# Notebook: antibody Fv variants against 7,8-dihydroneopterin aldolase

The target was 7,8-dihydroneopterin aldolase from Bacteroidales, possibly a single domain of it.

Target sequence: MQIELKQMKFYAYHGVMEQERKVGNNFLVDIGLETDAEQSVISDDLSDTISYADVFQIVQAEMQIPSKLLEHVCGRIISAIHERWETQVRSVDVRLAKLNPPFGGDVKEAAVRIKRVFQSV

Starting design, the first reference, numbered sequentially along each chain: VH: QVQLQQPGADLVRPGVSVKLSCKASGYTFTDYIMNWVKQRPGQGLEWIGMIDPEDGSTRLSQKFKDKATLTVDKSSSTAYMQLSSPTSEDSAVYYCARSYDYYRGFHYWGQGTLVTVSA VL: DIVLTQSPASLTVSLGQRATISCRASKSGPPEYPGLLEWYQQKPGQPPKLLIYRIPIHSSGIPARFSGSGSRTDFTLTINPVEADDVATYYCQQIQDEPRTFGGGTKLEIK

A model of the two together, with the target as the first chain:
Amino acid sequence: MQIELKQMKFYAYHGVMEQERKVGNNFLVDIGLETDAEQSVISDDLSDTISYADVFQIVQAEMQIPSKLLEHVCGRIISAIHERWETQVRSVDVRLAKLNPPFGGDVKEAAVRIKRVFQSV
Amino acid sequence: QVQLQQPGADLVRPGVSVKLSCKASGYTFTDYIMNWVKQRPGQGLEWIGMIDPEDGSTRLSQKFKDKATLTVDKSSSTAYMQLSSPTSEDSAVYYCARSYDYYRGFHYWGQGTLVTVSA
Amino acid sequence: DIVLTQSPASLTVSLGQRATISCRASKSGPPEYPGLLEWYQQKPGQPPKLLIYRIPIHSSGIPARFSGSGSRTDFTLTINPVEADDVATYYCQQIQDEPRTFGGGTKLEIK
Repeated sequence: MQIELKQMKFYAYHGVMEQERKVGNNFLVDIGLETDAEQSVISDDLSDTISYADVFQIVQAEMQIPSKLLEHVCGRIISAIHERWETQVRSVDVRLAKLNPPFGGDVKEAAVRIKRVFQSV
Repeated sequence: QVQLQQPGADLVRPGVSVKLSCKASGYTFTDYIMNWVKQRPGQGLEWIGMIDPEDGSTRLSQKFKDKATLTVDKSSSTAYMQLSSPTSEDSAVYYCARSYDYYRGFHYWGQGTLVTVSA
Repeated sequence: DIVLTQSPASLTVSLGQRATISCRASKSGPPEYPGLLEWYQQKPGQPPKLLIYRIPIHSSGIPARFSGSGSRTDFTLTINPVEADDVATYYCQQIQDEPRTFGGGTKLEIK
């Protein structure tokens, strides 16, 4: 089963340049999760599923912490989601886009996408 | 399932070093950080330090740098804490606790080892 | 070292009421890490159990009646409604800086 949160918008302070960490930028986050828990398809039980509201809360918490590199932020988000659902989540796919990046080109966004697959022990 | 197994008790003579063990199972031992926490009877919690089992690197509270030595044995998935020169002040329950990385809370705890340093 | 001061040291409440536990840090963390504070529950003879981490995130299996809030130096754990199973000692922990430090604990009792 795949759970998706698309186009989550945040104002955040990630960036290599000091000015970016002071002023901030708009970011978009896309999340895809793969889970083994097919039981909620059958049971209609909230305890059998990953709450997308809880996923959003986790992403929001990590986006509030500035980092220089977008891949570092992606890594923190992946780690935080896997930390919360260590036995249920098989993969986390994160795309983090900085809108209107401040490097002098006419570029709508600069993005990093990382997918991590976790194995059962 | 994740488990951290510690011996329930250890009776120790003053000045005789003791090595406490924490055997991990149910996960890849080298992928997570192991922490050690002290709790004296009827008192609060005190962080001793942590070790990365992958490379053996440690970070210790300054208070414990001359008291505790953290090591691991990857082949047995076991973390160790050695107490040097124990005194009655070292009588406590010692927990191992796993964190996801250096910057996360302790989701899994051992049951603790009660160390009693007798005169 | 960051010193965490919990208040009250003990708290007695009736079943179904609200319990509020405070944790105050002697320093705020770096501006980059504004809320790295954790809440643990400990019952006698048991290890601590993580309730709330990275305020306000619940650990797995923790009921919604537990909530964490606060920022910078002032943090709160709220239990609403209090149930009989909540009799325990509660500790805050900061992971903003090394060494990691814990609050002195708050014992919750039911009257």

All structures and binding outcomes below were computed from modeled complexes of target and binder; none was measured.

## 1. Heavy-chain Y102→P + Y103→T

This variant carried two neighboring edits in CDR-H3, heavy-chain Y102→P and Y103→T. Predicted binding was improved, and the variant became the new reference. Neither tyrosine had made a steady contact with the target, and neither the proline nor the threonine made one afterward. The contacts therefore do not explain the gain. Proline is more rigid than tyrosine and may have helped the loop hold its shape, but that is only an inference, and the two edits were not separated.

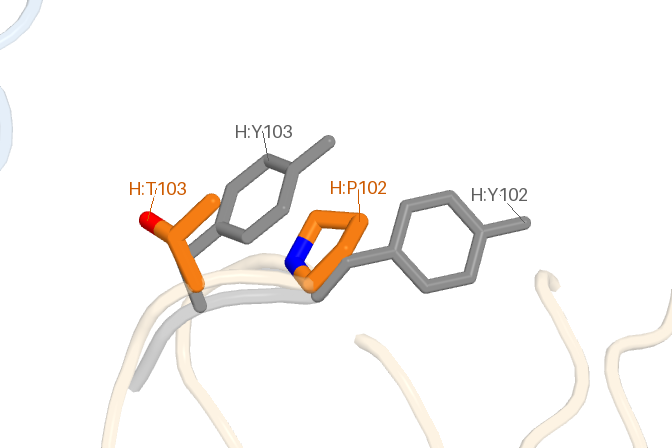
Close-up of heavy-chain Y102→P + Y103→T, with old side chains in gray, new ones in orange and the target's residues in blue; no target residue is close enough to be drawn. These views use one predicted model apiece and draw its polar contacts as dashes; only those that persist from model to model count as bonds in the text.

## 2. Heavy-chain G105→P

Heavy-chain G105→P, also in CDR-H3, gave a predicted gain and was carried forward into the reference. The original glycine had only grazed the target's E83, whereas the proline packed against it. Glycine has no side chain to offer, so the likely reason is simply that proline's ring supplied more surface to rest on the glutamate.

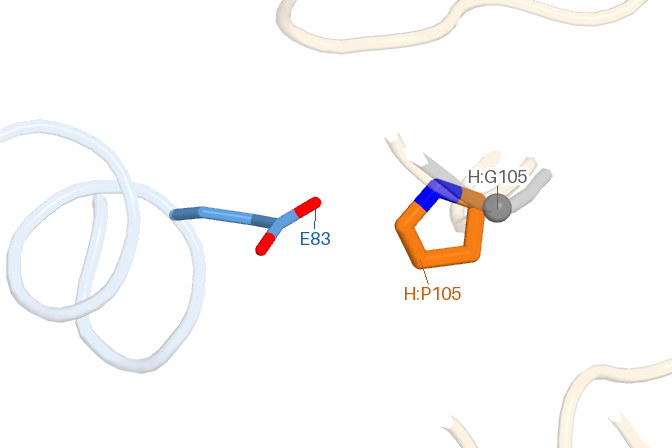
Close-up of heavy-chain G105→P with the target's E83.

## 3. Heavy-chain P105→I + light-chain Y33→L

Here an edit at the newly placed heavy-chain P105, to isoleucine, was joined to light-chain Y33→L in CDR-L1. The result was a large predicted loss, and the reference stayed as it was. Isoleucine still packed on the target's E83. Light-chain Y33 had packed on the target's I65 and P66; L33 kept P66, gave up I65 and touched Q64 instead, while light-chain L36 moved onto I65. The bigger changes lay elsewhere: heavy-chain R104 lost its salt bridge with the target's E83, and heavy-chain H107 lost both its hydrogen bond and its packing there. Weaker engagement of that acidic residue probably contributed, though the pair does not show which edit was responsible.

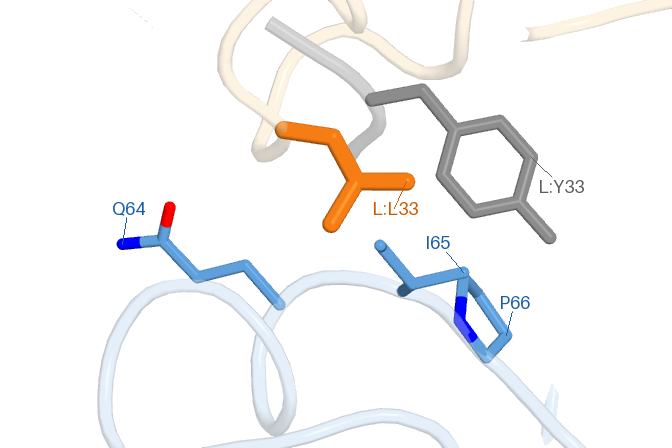
Close-up of light-chain Y33→L with the target's Q64, I65 and P66.

## 4. Heavy-chain R98→G + light-chain E32→P

One edit in CDR-H3, heavy-chain R98→G, was combined with one in CDR-L1, light-chain E32→P. Predicted binding was greatly reduced, so the reference was kept. In the reference, heavy-chain R98 formed a salt bridge with the target's E86, and light-chain E32 packed on the target's P66. The model could not place either replacement reliably, so their new contacts cannot be read. Glycine has no charged side chain with which to answer E86, which may account for part of the loss. The share due to light-chain E32→P remained unknown.

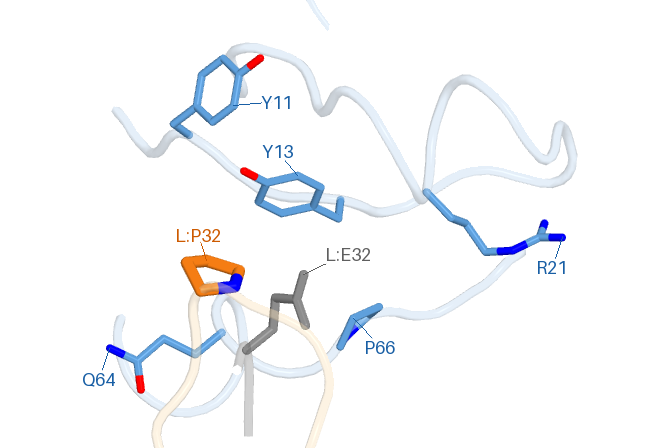
Close-up of light-chain E32→P with the target's Y11, Y13, R21, Q64 and P66.

## 5. Heavy-chain R98→F

Heavy-chain R98→F, tested alone, brought a large predicted loss, and the edit was not kept. The salt bridge between R98 and the target's E86 disappeared, and F98 found no steady contact of its own. The modeled pose also shifted. Heavy-chain Y32 left E86 and instead hydrogen-bonded to and packed on the target's H82, while heavy-chain Y100 gained a hydrogen bond to E86 but lost its packing on S79. The likely cause is that phenylalanine, being uncharged, could not replace arginine's attraction to the glutamate.

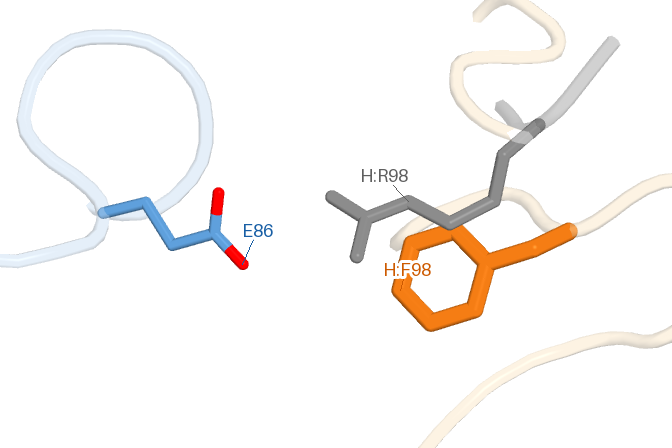
Close-up of heavy-chain R98→F with the target's E86.

## 6. Heavy-chain R98→K + light-chain S60→E

This variant paired heavy-chain R98→K with light-chain S60→E in CDR-L2. It suffered a large predicted loss and left the reference unchanged. Lysine kept the salt bridge with the target's E86, as its positive charge would allow. On the light chain, S60 had only grazed the target's R84, whereas E60 hydrogen-bonded to Q88, and light-chain Y53 newly packed on R84. Against those additions, heavy-chain R104 lost its salt bridge with the target's E62 and its packing on A80, and heavy-chain P105 no longer packed on E83. The missing charge pair at E62 plausibly mattered, but the edits were not tested apart, so lysine itself cannot be blamed.

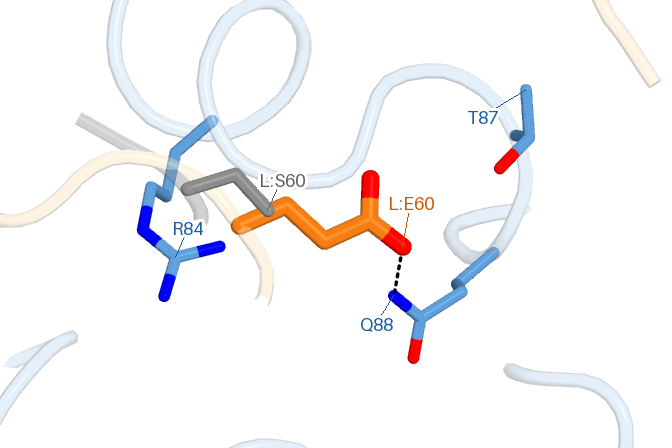
Close-up of light-chain S60→E with the target's R84, T87 and Q88.

## 7. Heavy-chain Y27→G

With heavy-chain Y27→G, in CDR-H1, predicted binding was far lower than the reference's, and the tyrosine was retained. Y27 had made only a slight contact with the target's V121, and the model gave no reliable position for G27. Such a minor contact does not explain so large a drop. The edit did remove an entire aromatic side chain, and the loop may have depended on that bulk more than the target did.

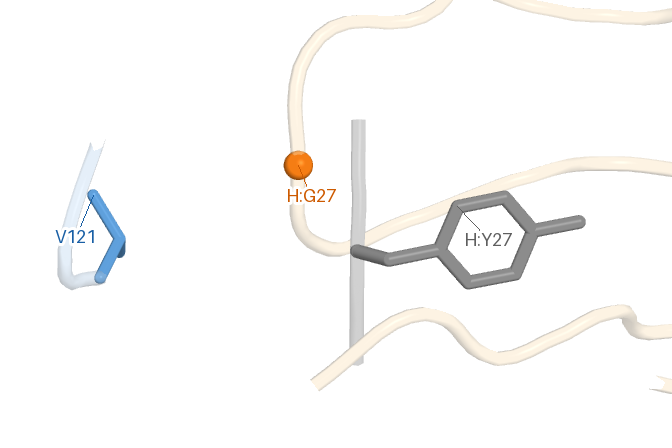
Close-up of heavy-chain Y27→G with the target's V121.

## 8. Heavy-chain H107→R

Predicted binding was essentially unchanged by heavy-chain H107→R in CDR-H3, and the reference kept its histidine. H107 had packed on the target's E83 and hydrogen-bonded to it. R107 still packed there, but formed a salt bridge in place of the hydrogen bond. Light-chain L36 also picked up packing on the target's I65. The level result fits an exchange of one polar interaction for another at the same glutamate.

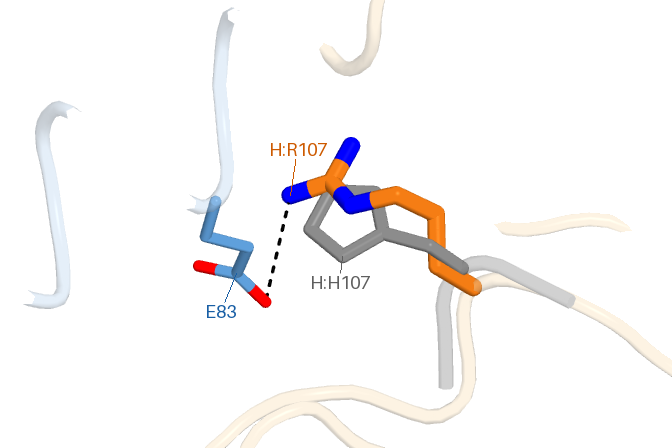
Close-up of heavy-chain H107→R with the target's E83.

## 9. Heavy-chain R98→N

Heavy-chain R98→N produced a large predicted loss and was not adopted. As before, the reference arginine formed a salt bridge with the target's E86; the model could not settle on a position for N98. Asparagine is polar but carries no charge, so it could not restore that salt bridge. This agrees with the single edit to phenylalanine: two quite different uncharged side chains were each predicted to be costly here.

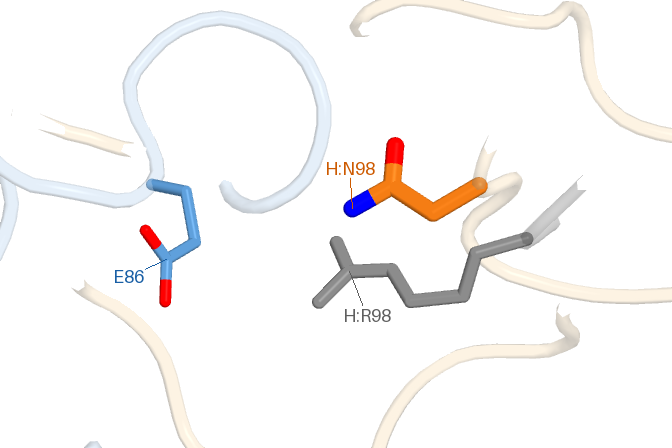
Close-up of heavy-chain R98→N with the target's E86.

## 10. Light-chain R54→N

Light-chain R54→N, in CDR-L2, reduced predicted binding, and the reference was retained. R54 had formed a salt bridge with the target's E62 and packed on I65. N54 did neither, making only a faint contact with the target's A61. Across the interface, heavy-chain R104 also lost its salt bridge with E62 and its packing on A80, and heavy-chain P105 lost its packing on E83. The probable reason is that asparagine is both shorter than arginine and uncharged, leaving E62 without its partner.

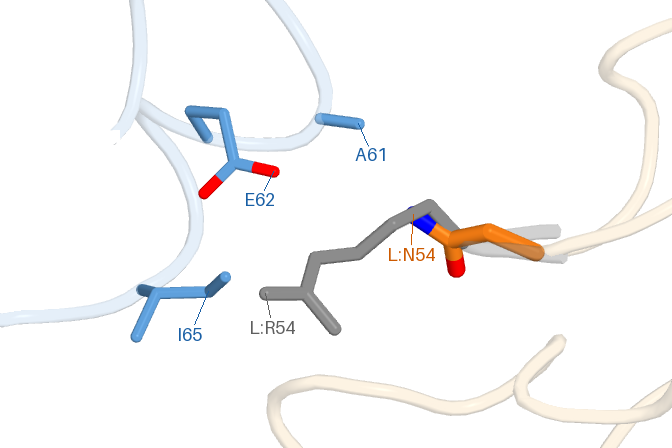
Close-up of light-chain R54→N with the target's A61, E62 and I65.

## 11. Light-chain I57→L

Light-chain I57→L, another CDR-L2 edit, gave a predicted gain and was built into the reference. I57 had packed on the target's Q57 and I58. L57 held both contacts and added A61. Leucine and isoleucine are equally greasy and the same size but branch differently, so the gain probably came from a shape that let the side chain meet one more nonpolar residue.

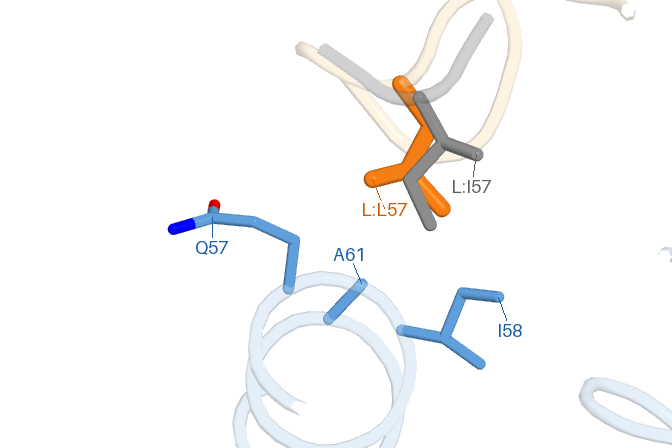
Close-up of light-chain I57→L with the target's Q57, I58 and A61.

## 12. Light-chain L57→V

The same position was then changed by light-chain L57→V, which lowered predicted binding relative to the reference, so leucine stayed. V57 still packed on the target's Q57 and I58 but lost A61. Valine is one carbon smaller than leucine, and its shorter reach probably explains the missing contact.

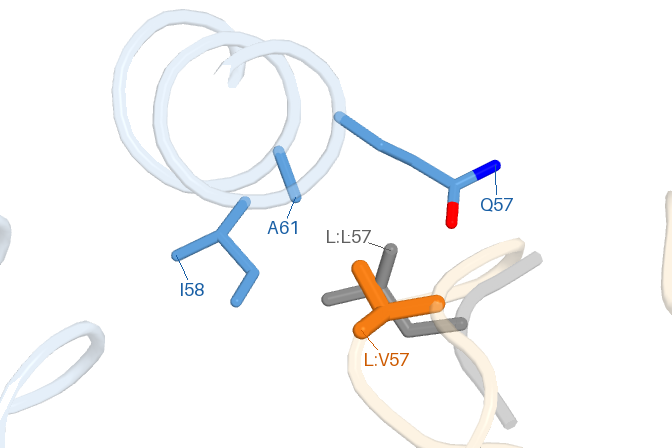
Close-up of light-chain L57→V with the target's Q57, I58 and A61.

## 13. Heavy-chain H107→R + light-chain G35→Y

Heavy-chain H107→R returned, this time with light-chain G35→Y in CDR-L1. The pair gave a predicted loss and was set aside. In the current reference, H107 packed on the target's E83 without a hydrogen bond; R107 packed there too and added a salt bridge. Light-chain residue 35 had no steady target contact as glycine or as tyrosine. The visible contacts therefore do not explain the decline. H107→R alone had been neutral against an earlier reference, which cast some suspicion on G35→Y without proving it.

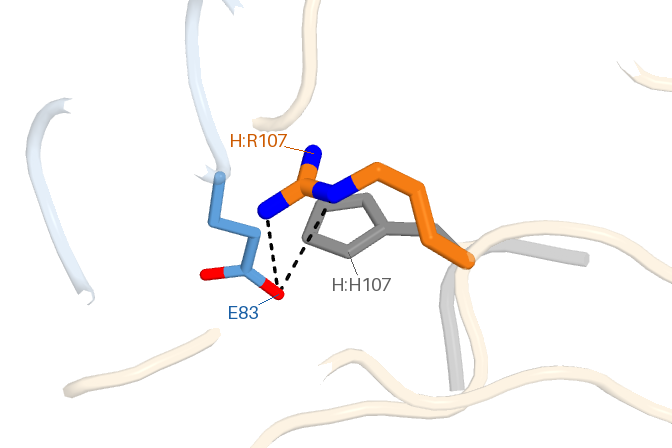
Close-up of heavy-chain H107→R with the target's E83.

## 14. Light-chain G35→Y

On its own, light-chain G35→Y also reduced predicted binding, and glycine was kept. The tyrosine again made no steady contact with the target, although nearby light-chain P34 gained packing on I65. This edit was thus enough to cause a loss without its earlier companion. The contacts do not show why; a bulky ring where glycine had no side chain may have disturbed the loop.

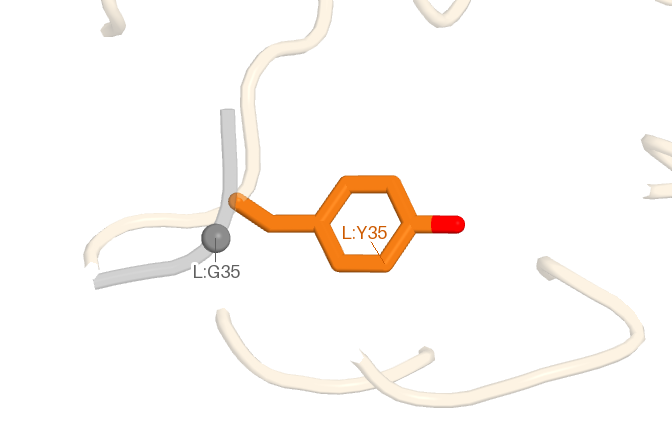
Close-up of light-chain G35→Y; no target residue is close enough to be drawn.

## 15. Light-chain S59→A

Light-chain S59→A, in CDR-L2, left predicted binding about level with the reference, which was not replaced. Neither serine nor alanine made a steady target contact. The edit removed only a small hydroxyl group that was not engaged with the target, in keeping with the flat result.

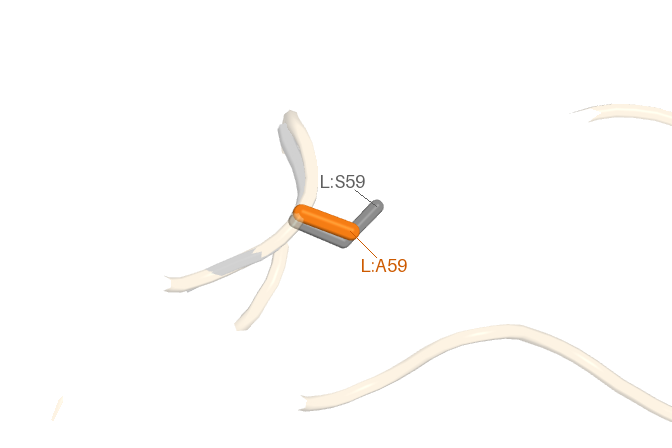
Close-up of light-chain S59→A; no target residue is close enough to be drawn.

## 16. Light-chain G35→Y + P56→L

Light-chain G35→Y was next combined with P56→L in CDR-L2, and the outcome was a large predicted loss; the reference stood. Neither position had a steady target contact before or after. Light-chain P34 gained packing on the target's I65, and the backbone of light-chain H58 gained a hydrogen bond to R84. In exchange, heavy-chain P105 lost its packing on E83, light-chain R54 its packing on I65, and light-chain L57 its packing on I58. Those losses may explain some of the drop. G35→Y alone had already been unfavorable, but P56→L was never isolated, so its own effect stayed uncertain.

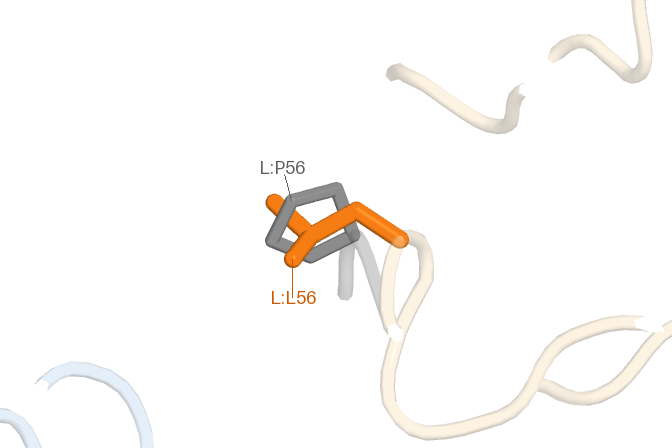
Close-up of light-chain P56→L; no target residue is close enough to be drawn.

## 17. Light-chain L36→F

Light-chain L36→F, in CDR-L1, gave a predicted loss, and the reference kept its leucine. L36 had packed on the target's I65, while F36 made no steady contact. Both side chains are nonpolar, so greasiness alone was not sufficient; the larger, flat ring probably fitted less well beside the isoleucine.

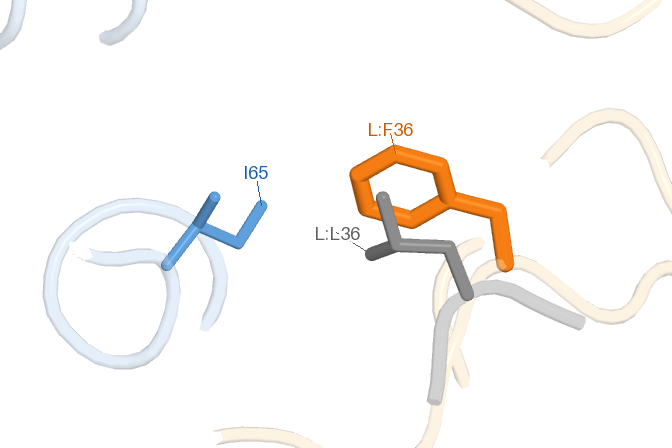
Close-up of light-chain L36→F with the target's I65.

## The final design

The overall best was the reference that emerged from light-chain I57→L. It combined heavy-chain Y102→P, Y103→T and G105→P with that light-chain edit, and its predicted binding was far better than the starting design's.

Final design: VH: QVQLQQPGADLVRPGVSVKLSCKASGYTFTDYIMNWVKQRPGQGLEWIGMIDPEDGSTRLSQKFKDKATLTVDKSSSTAYMQLSSPTSEDSAVYYCARSYDPTRPFHYWGQGTLVTVSA VL: DIVLTQSPASLTVSLGQRATISCRASKSGPPEYPGLLEWYQQKPGQPPKLLIYRIPLHSSGIPARFSGSGSRTDFTLTINPVEADDVATYYCQQIQDEPRTFGGGTKLEIK

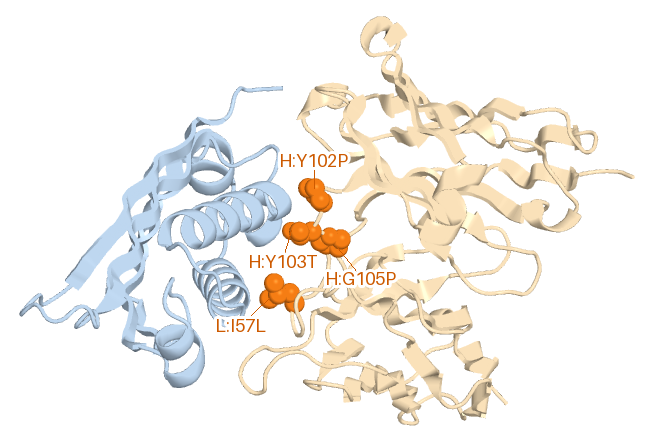
The whole final complex, with the target in pale blue, the binder in pale orange, and side chains that differ from the start shown as orange spheres.

## What this target wants from a binder

The predictions favor a binder that brings positive charge to the target's acidic residues. In the final model, heavy-chain R98 pairs with E86, heavy-chain R104 with E62 and E83, and light-chain R54 with E62. At heavy-chain 98, uncharged phenylalanine and asparagine were each strongly unfavorable alone. Glycine and lysine failed only in pairs, so lysine remains an open question. Replacing light-chain R54 with asparagine was also unfavorable. R104 was never edited, but its contacts with the acidic residues weakened in several losing variants.

Beside the charges, the predictions favor well-fitted nonpolar side chains. Light-chain 57 did best as leucine, which reached the target's I58 and A61 as well as Q57; isoleucine and valine both ranked lower. Light-chain 36 also favored leucine, against I65, over phenylalanine. At heavy-chain 105, proline was preferred to glycine and packed on E83, while isoleucine was tried only alongside light-chain Y33→L. That pairing cautions against changing both together, but does not settle either position.

Heavy-chain 107 looks more forgiving, since histidine and arginine both met E83 with similar predicted binding when tested alone. Light-chain 59 tolerated the loss of its hydroxyl.

Some positions matter without an obvious contact. The predictions advise against removing the heavy-chain Y27 side chain or placing tyrosine at light-chain 35. They favor proline and threonine together at heavy-chain 102 and 103, though the contribution of each is unknown. A residue that does not touch the target is therefore not automatically free to change.